User: The target is the protein with UniProt accession Q56419.

Target sequence: MEGRTLEEVQEEVFKRHGVLVPKKELEDLAKALEEAGLLLTEKVEARLKEEEEKLKRERPMRLAGLSYPEGEREARAFLEAFRASYPGEGEEARVLLMPHLEPSRVPEVYGAALAALEKTPPPERIYLVGVAHRPLKEKAAALPVPFQTPFGPALPDLPALQALDALLPFELFNTPLAFREEHSLELPLFFLKGRFPEARVLPLLVARRSPELGEALKVVLRDFPGLLVLAVDLSHVGPRFGDTPLTRTLAEEARRRDLGFLERLAEGEPEAALAFLGANPTRIDGVEVVASLLPLLRERKGKVLAHRLDLEAPTLSAVGAGTLVL

Starting minibinder: GDLIERLEELAEEVIRYLKEHGEEELAREIEEQIKDIIEALKSGDTESAIEILTELAETIARVLHRLGWPERLVQKVAWLIYDVARALGMSPEQIYEIAKRFARAIER

Structure prediction before any mutation:
């Protein structure tokens, strides 16, 4: 019924099928379909409201048994195996960039993050900044509740979250449902909670560039010191991402782009890192996170510990992942 | 919701906990502060409520640090202080300062 009157529909049915349907019957059908749609909408809305209320109390594990083990003992062995996949030593991090890609696909990249955490004094809190894969009502959001892990609940740092909320020009606690399936927080959190079981967490998502978030976090981090974690993936190339099929040349270009981006971040030059990717939104997952957090990245020097461009042969696509300490 | 009911519930829980740990004078102090906040909320005296809320946050935070208050209770207190501060129309700077004071008192 895309802009057609009932009379036009009636005429087309007659032309195609030789049956004249009375206008009243078409009107009755339209009303019945509308009423059925209203009932379905009401059921969906009621279910979503119920899930939202549950998320206001806690965020349960969604990837246990899929991306990491559900049992605590097996989860600790899993962490040890990932650490072992990276033979290098880490460096102390005040800012850690790590992936949120499926851990089994980039084990040494997560292992490098664990190596950095070994050199990092246990923080009182972790600012975990992921990428929103579902729409947010604002540019950024937080969910100030315990996140369940195999190592016990990761407790929220409520005073720091409340201080952050107070400084922002929008409500920070704005889209609980966006956290329900958000792997960009859950996957890094498994590694962080396993290594720092007593640290509280600020679970944050960025949907779009928010300079206000970076300025507010700079103030909050001064008074509430902690580890800042950017849980971001890098290049996304190939047909799974709306691109041409991956070739050896395109893979090498993606790898160079990822490393050039990371190296400029490691030099304390986040604006140069963004400019290196060009004027348009890049195929790099975490651009909005980096662009939001510029005040926290400027003049902070560090080191790239690991990188992998994870090749997806069946889809002719790839995703980059890296570990950077600042 | 009903901030007064939440304040009354918190008062009962905090006072009971303090008395069980031999802190009757502090329990009386907190009980009086909560009563005064409730009265200020009912009368619309926001300036008095803000002053009392600030003092209450620090007092409760000192107790949390000293006695090792259960994390569930810490979270309940943190949310109530925040919700009351917003309901009173405190400025962003005032709310930030209360959150900072609470956190630092817990850490000390």
């Amino acid at each position: 019924m895309e802009g057609r009157t009932l009379e036009e529909v009636q005429e087309e049915v007659f032309k195609r099928h030789g049956v004249l349907v009375p206008k009243k019957e078409l009107e009755d059908l339209a009303k019945a379909l509308e009423e059925a749609g209203l009932l379905l909408t009401e059921k969906v809305e009621a279910r979503l409201k119920e899930e939202e209320e549950k998320l206001k109390r806690e965020r349960p594990m969604r990837l246990a048994g899929l991306s990491y083990p559900e049992g605590e003992r097996e989860a600790r062995a899993f962490l040890e195996a990932f650490r072992a996949s990276y033979p290098g030593e880490g460096e102390e991090a005040r800012v850690l960039l790590m992936p949120h890609l499926e851990p089994s696909r980039v084990p040494e990249v997560y292992g490098a993050a664990l190596a950095a955490l070994e050199k990092t004094p246990p923080p009182e809190r972790i600012y975990l900044v992921g990428v929103a894969h579902r729409p947010l009502k604002e540019k950024a959001a937080a969910l100030p509740v315990p996140f369940q892990t195999p190592f016990g609940p990761a407790l929220p740092d409520l005073p720091a979250l409340q201080a952050l909320d107070a400084l922002l020009p929008f409500e920070l606690f704005n889209t609980p449902l966006a956290f329900r399936e958000e792997h960009s927080l859950e996957l890094p959190l498994f590694f962080l909670k396993g290594r720092f079981p007593e640290a509280r967490v600020l679970p944050l998502l960025v949907a779009r560039r928010s300079p206000e978030l970076g300025e507010a976090l700079k103030v909050v981090l001064r008074d509430f010191p902690g580890l800042l974690v950017l849980a971001v993936d890098l290049s996304h190339v190939g047909p799974r991402f709306g691109d041409t099929p991956l070739t050896r040349t395109l893979a090498e270009e993606a790898r160079r782009r990822d490393l050039g981006f990371l190296e400029r971040l490691a030099e304390g030059e986040p604006e140069a890192a963004l400019a290196f990717l060009g004027a348009n939104p890049t195929r790099i997952d975490g651009v909005e996170v980096v662009a939001s957090l510029l005040p926290l990245l400027r003049e902070r020097k560090g080191k790239v510990l690991a990188h992998r461009l994870d090749l997806e042969a069946p889809t002719l696509s790839a995703v980059g992942a890296g570990t950077l300490v600042l | 919701g009903d901030l007064i009911e939440r304040l009354e519930e918190l008062a009962e829980e905090v006072i009971r906990y303090l008395k069980e740990h031999g802190e009757e004078e502090l329990a009386r102090e907190i009980e009086e502060q909560i009563k005064d906040i409730i009265e200020a909320l009912k009368s619309g005296d926001t300036e008095s409520a803000i002053e009392i809320l600030t003092e209450l946050a620090e007092t409760i935070a000192r107790v949390l640090h000293r006695l090792g208050w259960p994390e569930r209770l810490v979270q309940k207190v943190a949310w109530l202080i925040y919700d009351v501060a917003r309901a009173l129309g405190m400025s962003p700077e005032q709310i930030y300062e209360i959150a900072k004071r609470f956190a630092r008192a817990i850490e000390r």

All structures and binding outcomes discussed here are computed predictions, not measurements.

How does the binder fare with Gln75Arg, Arg86Ala and Ala103Ile?

Expert: It ranks far lower than the start, which remains the parent, the design that new mutations build on. Originally, binder Gln75 rests against target Leu158, Arg86 forms salt bridges with target Asp165 and Glu171, and Ala103 fits against target Pro159 and Phe224. Lost charge pairing or crowding could hurt, but the mutant has no reliable pose and no mutation can be singled out.

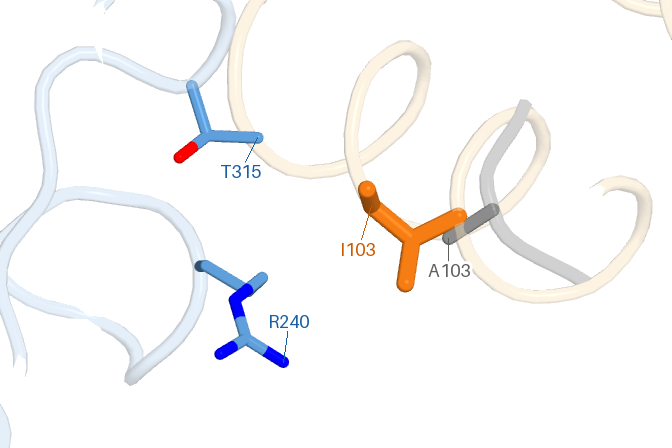
Ala103Ile, with the old binder overlaid on the new pose, the old side chain gray, the new one orange, and target Arg240 and Thr315 blue. Only one of the repeated predictions is pictured each time, with dashes for its possible hydrogen bonds; the text goes by what most predictions agree on, which may be fewer bonds.

User: What about Trp69Ala, Arg72Glu and Ile98Phe?

Expert: This design ranks higher and becomes the parent. The positions lie in a binder loop, helix 4 and helix 5, respectively. None consistently touches the target before or after, so contacts do not explain the gain.

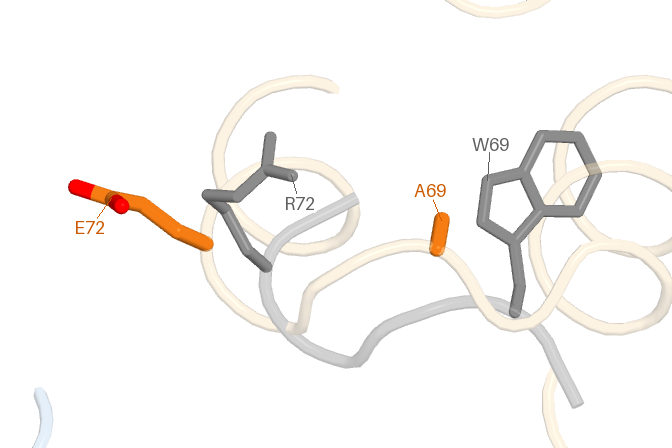
Trp69Ala and Arg72Glu, with no target residue close enough to draw.

User: What happens with Arg86Asn and Tyr96Ile?

Expert: The design is predicted to bind far worse, and the parent stays. Tyr96, on binder helix 5, lies against target Ala163, Leu167, Val219, Val220 and Asp223, hydrogen bonding to Asp223 and the Val219 backbone. Isoleucine's side chain cannot make those bonds, and asparagine lacks the charge behind Arg86's salt bridges. Either loss may matter, but the mutant cannot be placed with confidence.

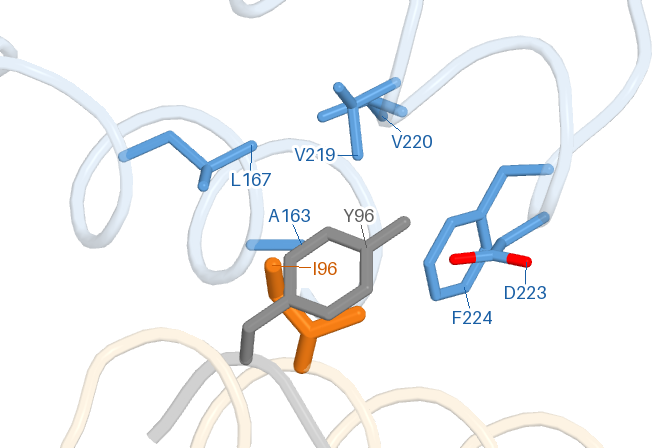
Tyr96Ile among target Ala163, Leu167, Val219, Val220, Asp223 and Phe224.

User: And Trp79Met alone?

Expert: It ranks about level with the parent and is not kept. On binder helix 4, tryptophan covers target Pro144, Leu158 and Phe173, while methionine reaches only Phe173. Hydrogen bonds to target Gln162 and a salt bridge to Asp165 also disappear, though binder Gln75 picks up target Pro146. A smaller hydrophobic side chain apparently suffices here.

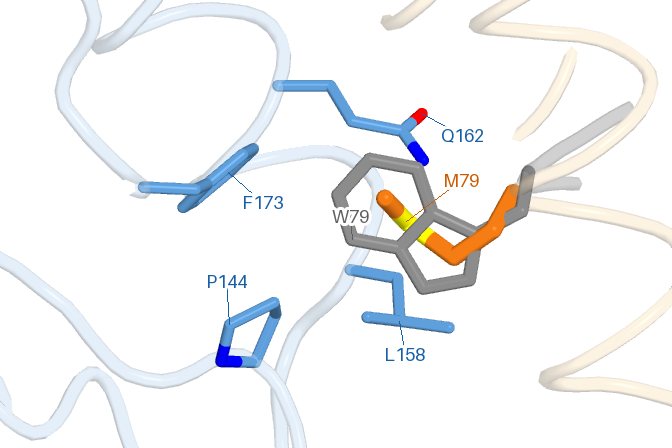
Trp79Met beside target Pro144, Leu158, Gln162 and Phe173.

User: How do Ile95Phe and Phe98Ile do together?

Expert: They make a slightly poorer predicted binder, so neither is adopted. On binder helix 5, either residue at 95 touches target Ala166, so the ring finds no new partner, and 98 stays off the interface. Elsewhere, the changes are mixed: binder Tyr82 loses its hydrogen bond to target Gln162, for example, while binder Arg104 gains a salt bridge to target Asp223. No clear cause emerges.

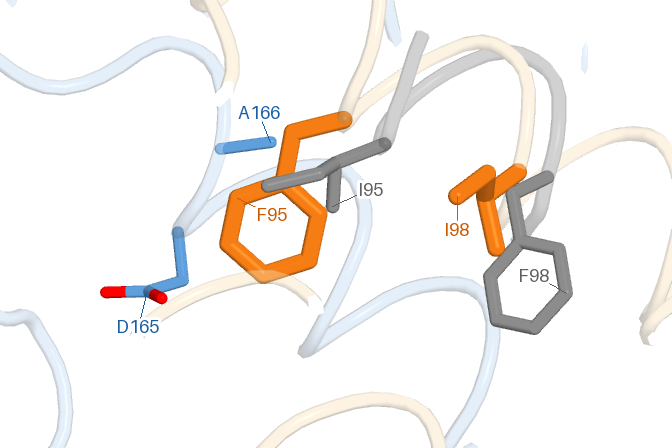
Ile95Phe and Phe98Ile, shown with target Asp165 and Ala166.

User: What if Phe98Ile is paired with Asp83Met?

Expert: That design is far superior by the score and takes over as parent. Neither position 83, on binder helix 4, nor 98 holds a steady target contact in either design, and binder Tyr82 again loses its bond to the target's Gln162 backbone. The contacts leave this large gain unexplained.

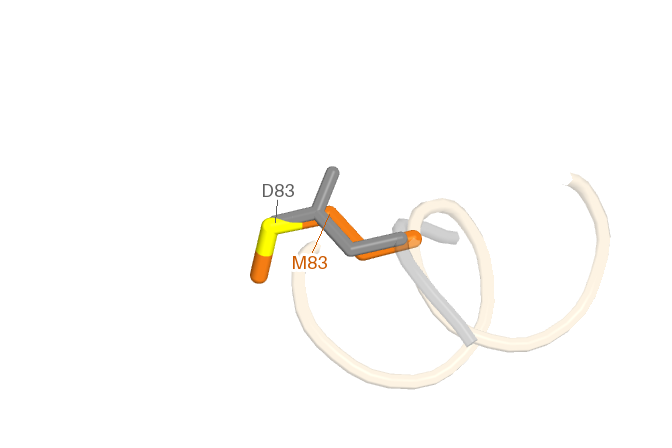
Asp83Met, with no target residue near enough to show.

User: What do Tyr82Met and Met83Asp do?

Expert: The design ranks far worse and is dropped. Binder Tyr82, on helix 4, lies against target Gln162 and Asp165 and hydrogen bonds to the latter. Methionine has no hydroxyl and keeps only the Gln162 contact. Binder Ala78 also loses its hold on target Leu158 and Gln162, and binder Arg86 its salt bridge to target Glu171. The tyrosine plausibly helps seat this helix, although its effect is not separated from that of Met83Asp.

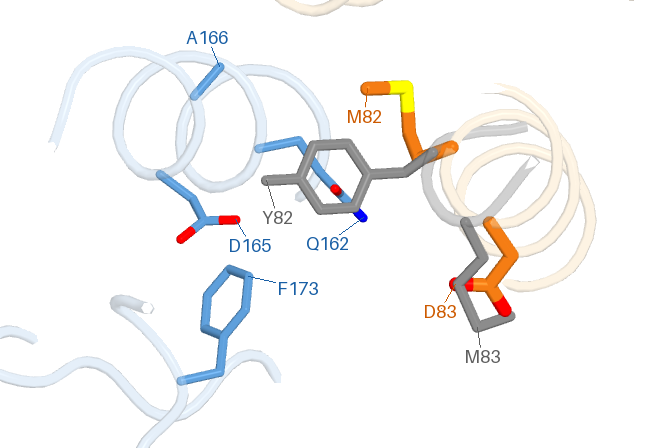
Tyr82Met and Met83Asp with target Gln162, Asp165, Ala166 and Phe173.

User: How does Tyr96Lys compare?

Expert: Predicted binding is essentially unchanged, and the parent keeps tyrosine. Lysine still touches target Ala163 and Val219, gives up Leu167 and Val220, and replaces the hydrogen bonds with a salt bridge to Asp223. That charge pairing may offset the lost hydrophobic contact. Among other shifts, target Arg200 switches its salt bridge from binder Glu107 to Glu71.

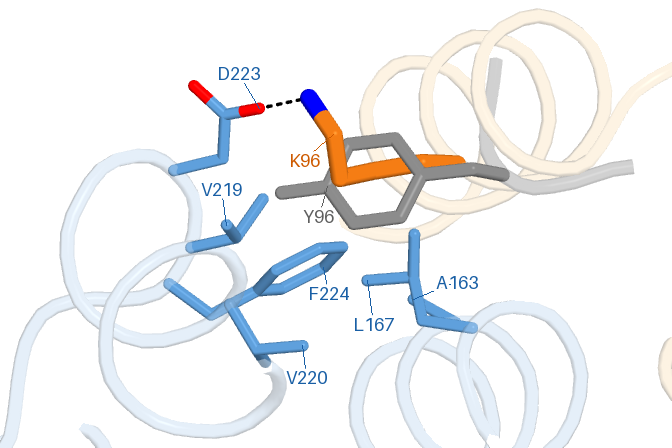
Tyr96Lys with target Ala163, Leu167, Val219, Val220, Asp223 and Phe224.

User: And Met83Tyr?

Expert: It ranks about the same, leaving the parent in place. Neither side chain steadily engages the target, and the only new contact is between binder Glu107 and target Arg200. Position 83 does not seem to need methionine specifically.

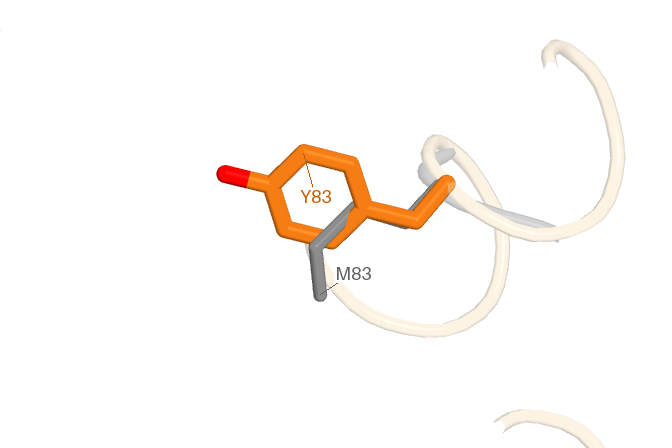
Met83Tyr, with no target residue within drawing range.

User: What is the effect of Tyr96Trp?

Expert: The result is a far poorer predicted binder, and it is discarded. With no trustworthy pose, its contacts are unknown, but this mutation alone accounts for the drop. Since tyrosine and flexible lysine both fit near target Val219 and Asp223, the larger, rigid indole may be the wrong shape to pack there while offering the aspartate a polar partner.

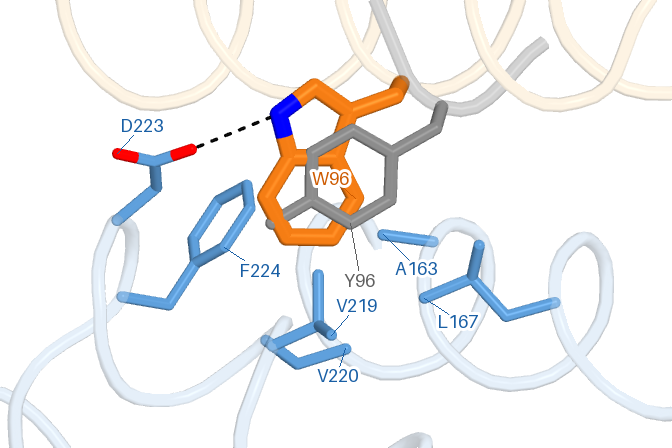
Tyr96Trp alongside target Ala163, Leu167, Val219, Val220, Asp223 and Phe224.

User: How about Met83Asp with Ile106Phe?

Expert: This pair is predicted to bind better, giving a new parent. Neither 83 nor 106, on binder helix 5, makes a lasting target contact before or after. Binder Glu71 gains a salt bridge to target Arg200, and binder Tyr82 regains its bond to the target's Gln162 backbone, while binder Glu107 loses salt bridges to target Arg125 and Arg200. Phenylalanine might adjust how the binder's helices pack, but the two mutations are not separated.

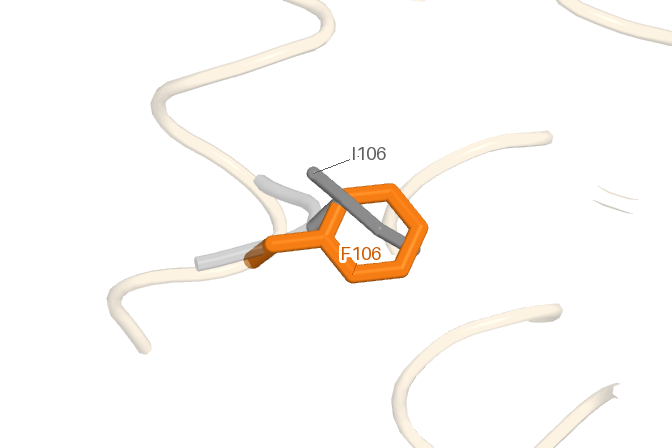
Ile106Phe, with no target residue close enough to appear.

User: What comes of Val74Ile and Phe106Ile?

Expert: The design ranks slightly lower, so the parent stands. Position 74, on binder helix 4, and position 106 lack steady target contacts in both designs. The interface contacts stay the same and offer no reason for the dip.

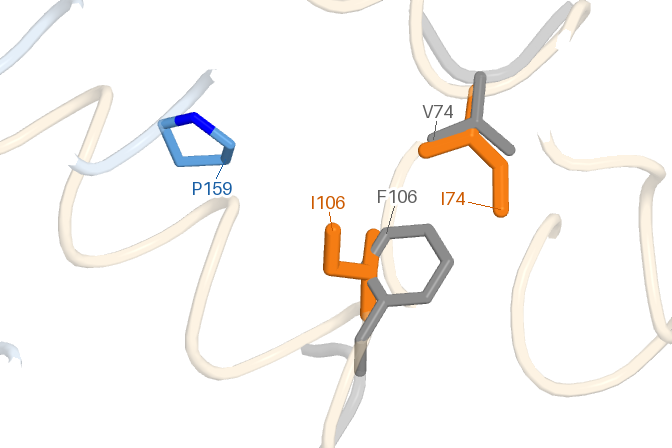
Phe106Ile and Val74Ile, shown with target Pro159.

User: And Ala87Arg, Ala99Ser and Glu107Ser?

Expert: Together they are inferior by the score and are not carried forward. Position 87, on binder helix 4, stays clear of the target. On helix 5, Ser99 touches target Pro159 and Ala163 as alanine does, possibly paying a price for putting a hydroxyl against nonpolar groups. Ser107 removes a negative charge close to target Glu124 but makes no steady contact. Any relief from repulsion appears to be outweighed, though the responsible mutation is uncertain.

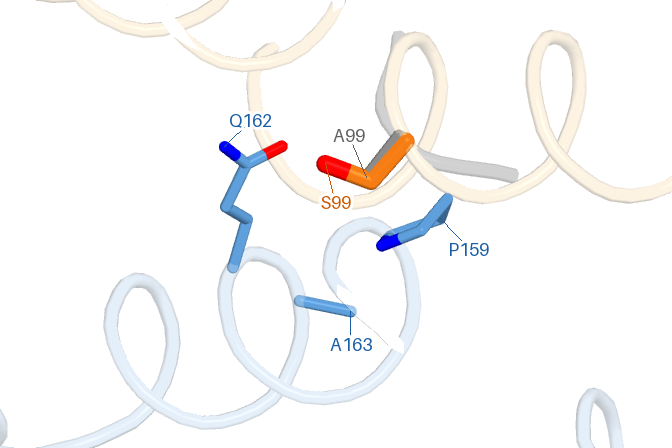
Ala99Ser next to target Pro159, Gln162 and Ala163.

User: What about Ile98Met with Phe106Ile?

Expert: This design ranks worse, and the parent is retained. Neither helix 5 position consistently meets the target before or after. Binder Ala99 loses its contact with target Pro159, while binder Glu107 regains a salt bridge to target Arg125. A small shift of the helix is possible, and either mutation could cause it.

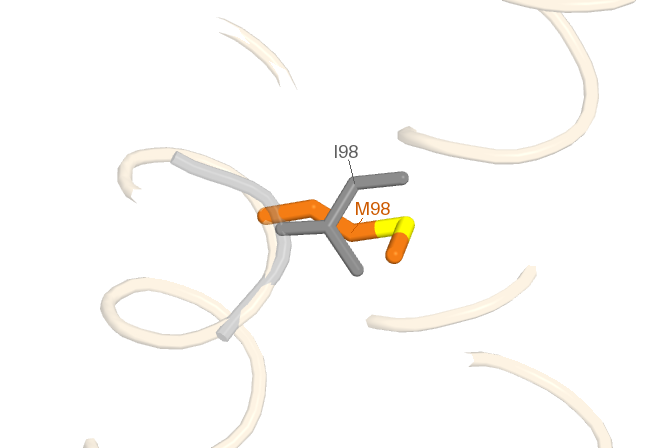
Ile98Met, with no target residue near enough to draw.

User: Which design is best overall?

Expert: The one made by Met83Asp and Ile106Phe, which ranks far higher than the start and has a confidently predicted interface. Positions 83 and 98 are back to their original residues, leaving Trp69Ala, Arg72Glu and Ile106Phe as the net mutations.

Final sequence: GDLIERLEELAEEVIRYLKEHGEEELAREIEEQIKDIIEALKSGDTESAIEILTELAETIARVLHRLGAPEELVQKVAWLIYDVARALGMSPEQIYEIAKRFARAFER

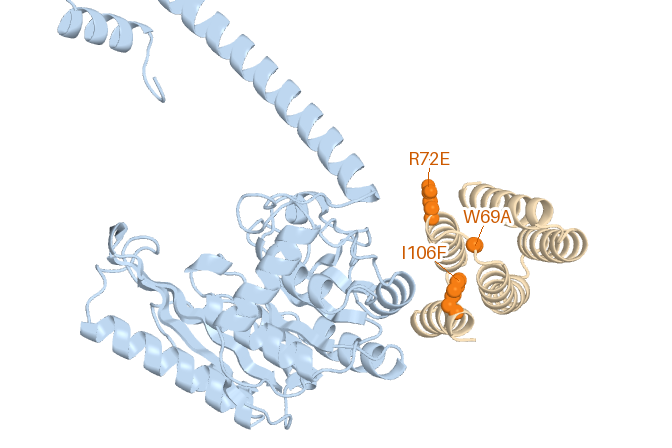
The whole final complex, target pale blue and binder pale orange, with side chains that differ from the start as orange spheres.

User: What does this target want from a binder?

Expert: The predictions favor helices 4 and 5 covering the target's nonpolar patches, with polar groups meeting the charges around them. On binder helix 4, that means tryptophan or methionine at 79 against target Phe173, and tyrosine at 82 bonding to target Asp165. Binder Gln75 and Ala78 rest on target Leu158, while acidic Glu71 and basic Arg86 pair with target Arg200 and Glu171, respectively.

On binder helix 5, they favor alanines at 99 and 103 against target Pro159, and tyrosine or lysine at 96, which can both pack and engage target Asp223 alongside binder Lys100.

The clearest thing to avoid is tryptophan at 96. Designs that replace Tyr82 or Arg86, or enlarge Ala99 or Ala103, also rank lower, though always with other mutations present. Every predicted gain comes from positions without steady target contacts, so the predictions favor preserving the binding face and varying the residues around it.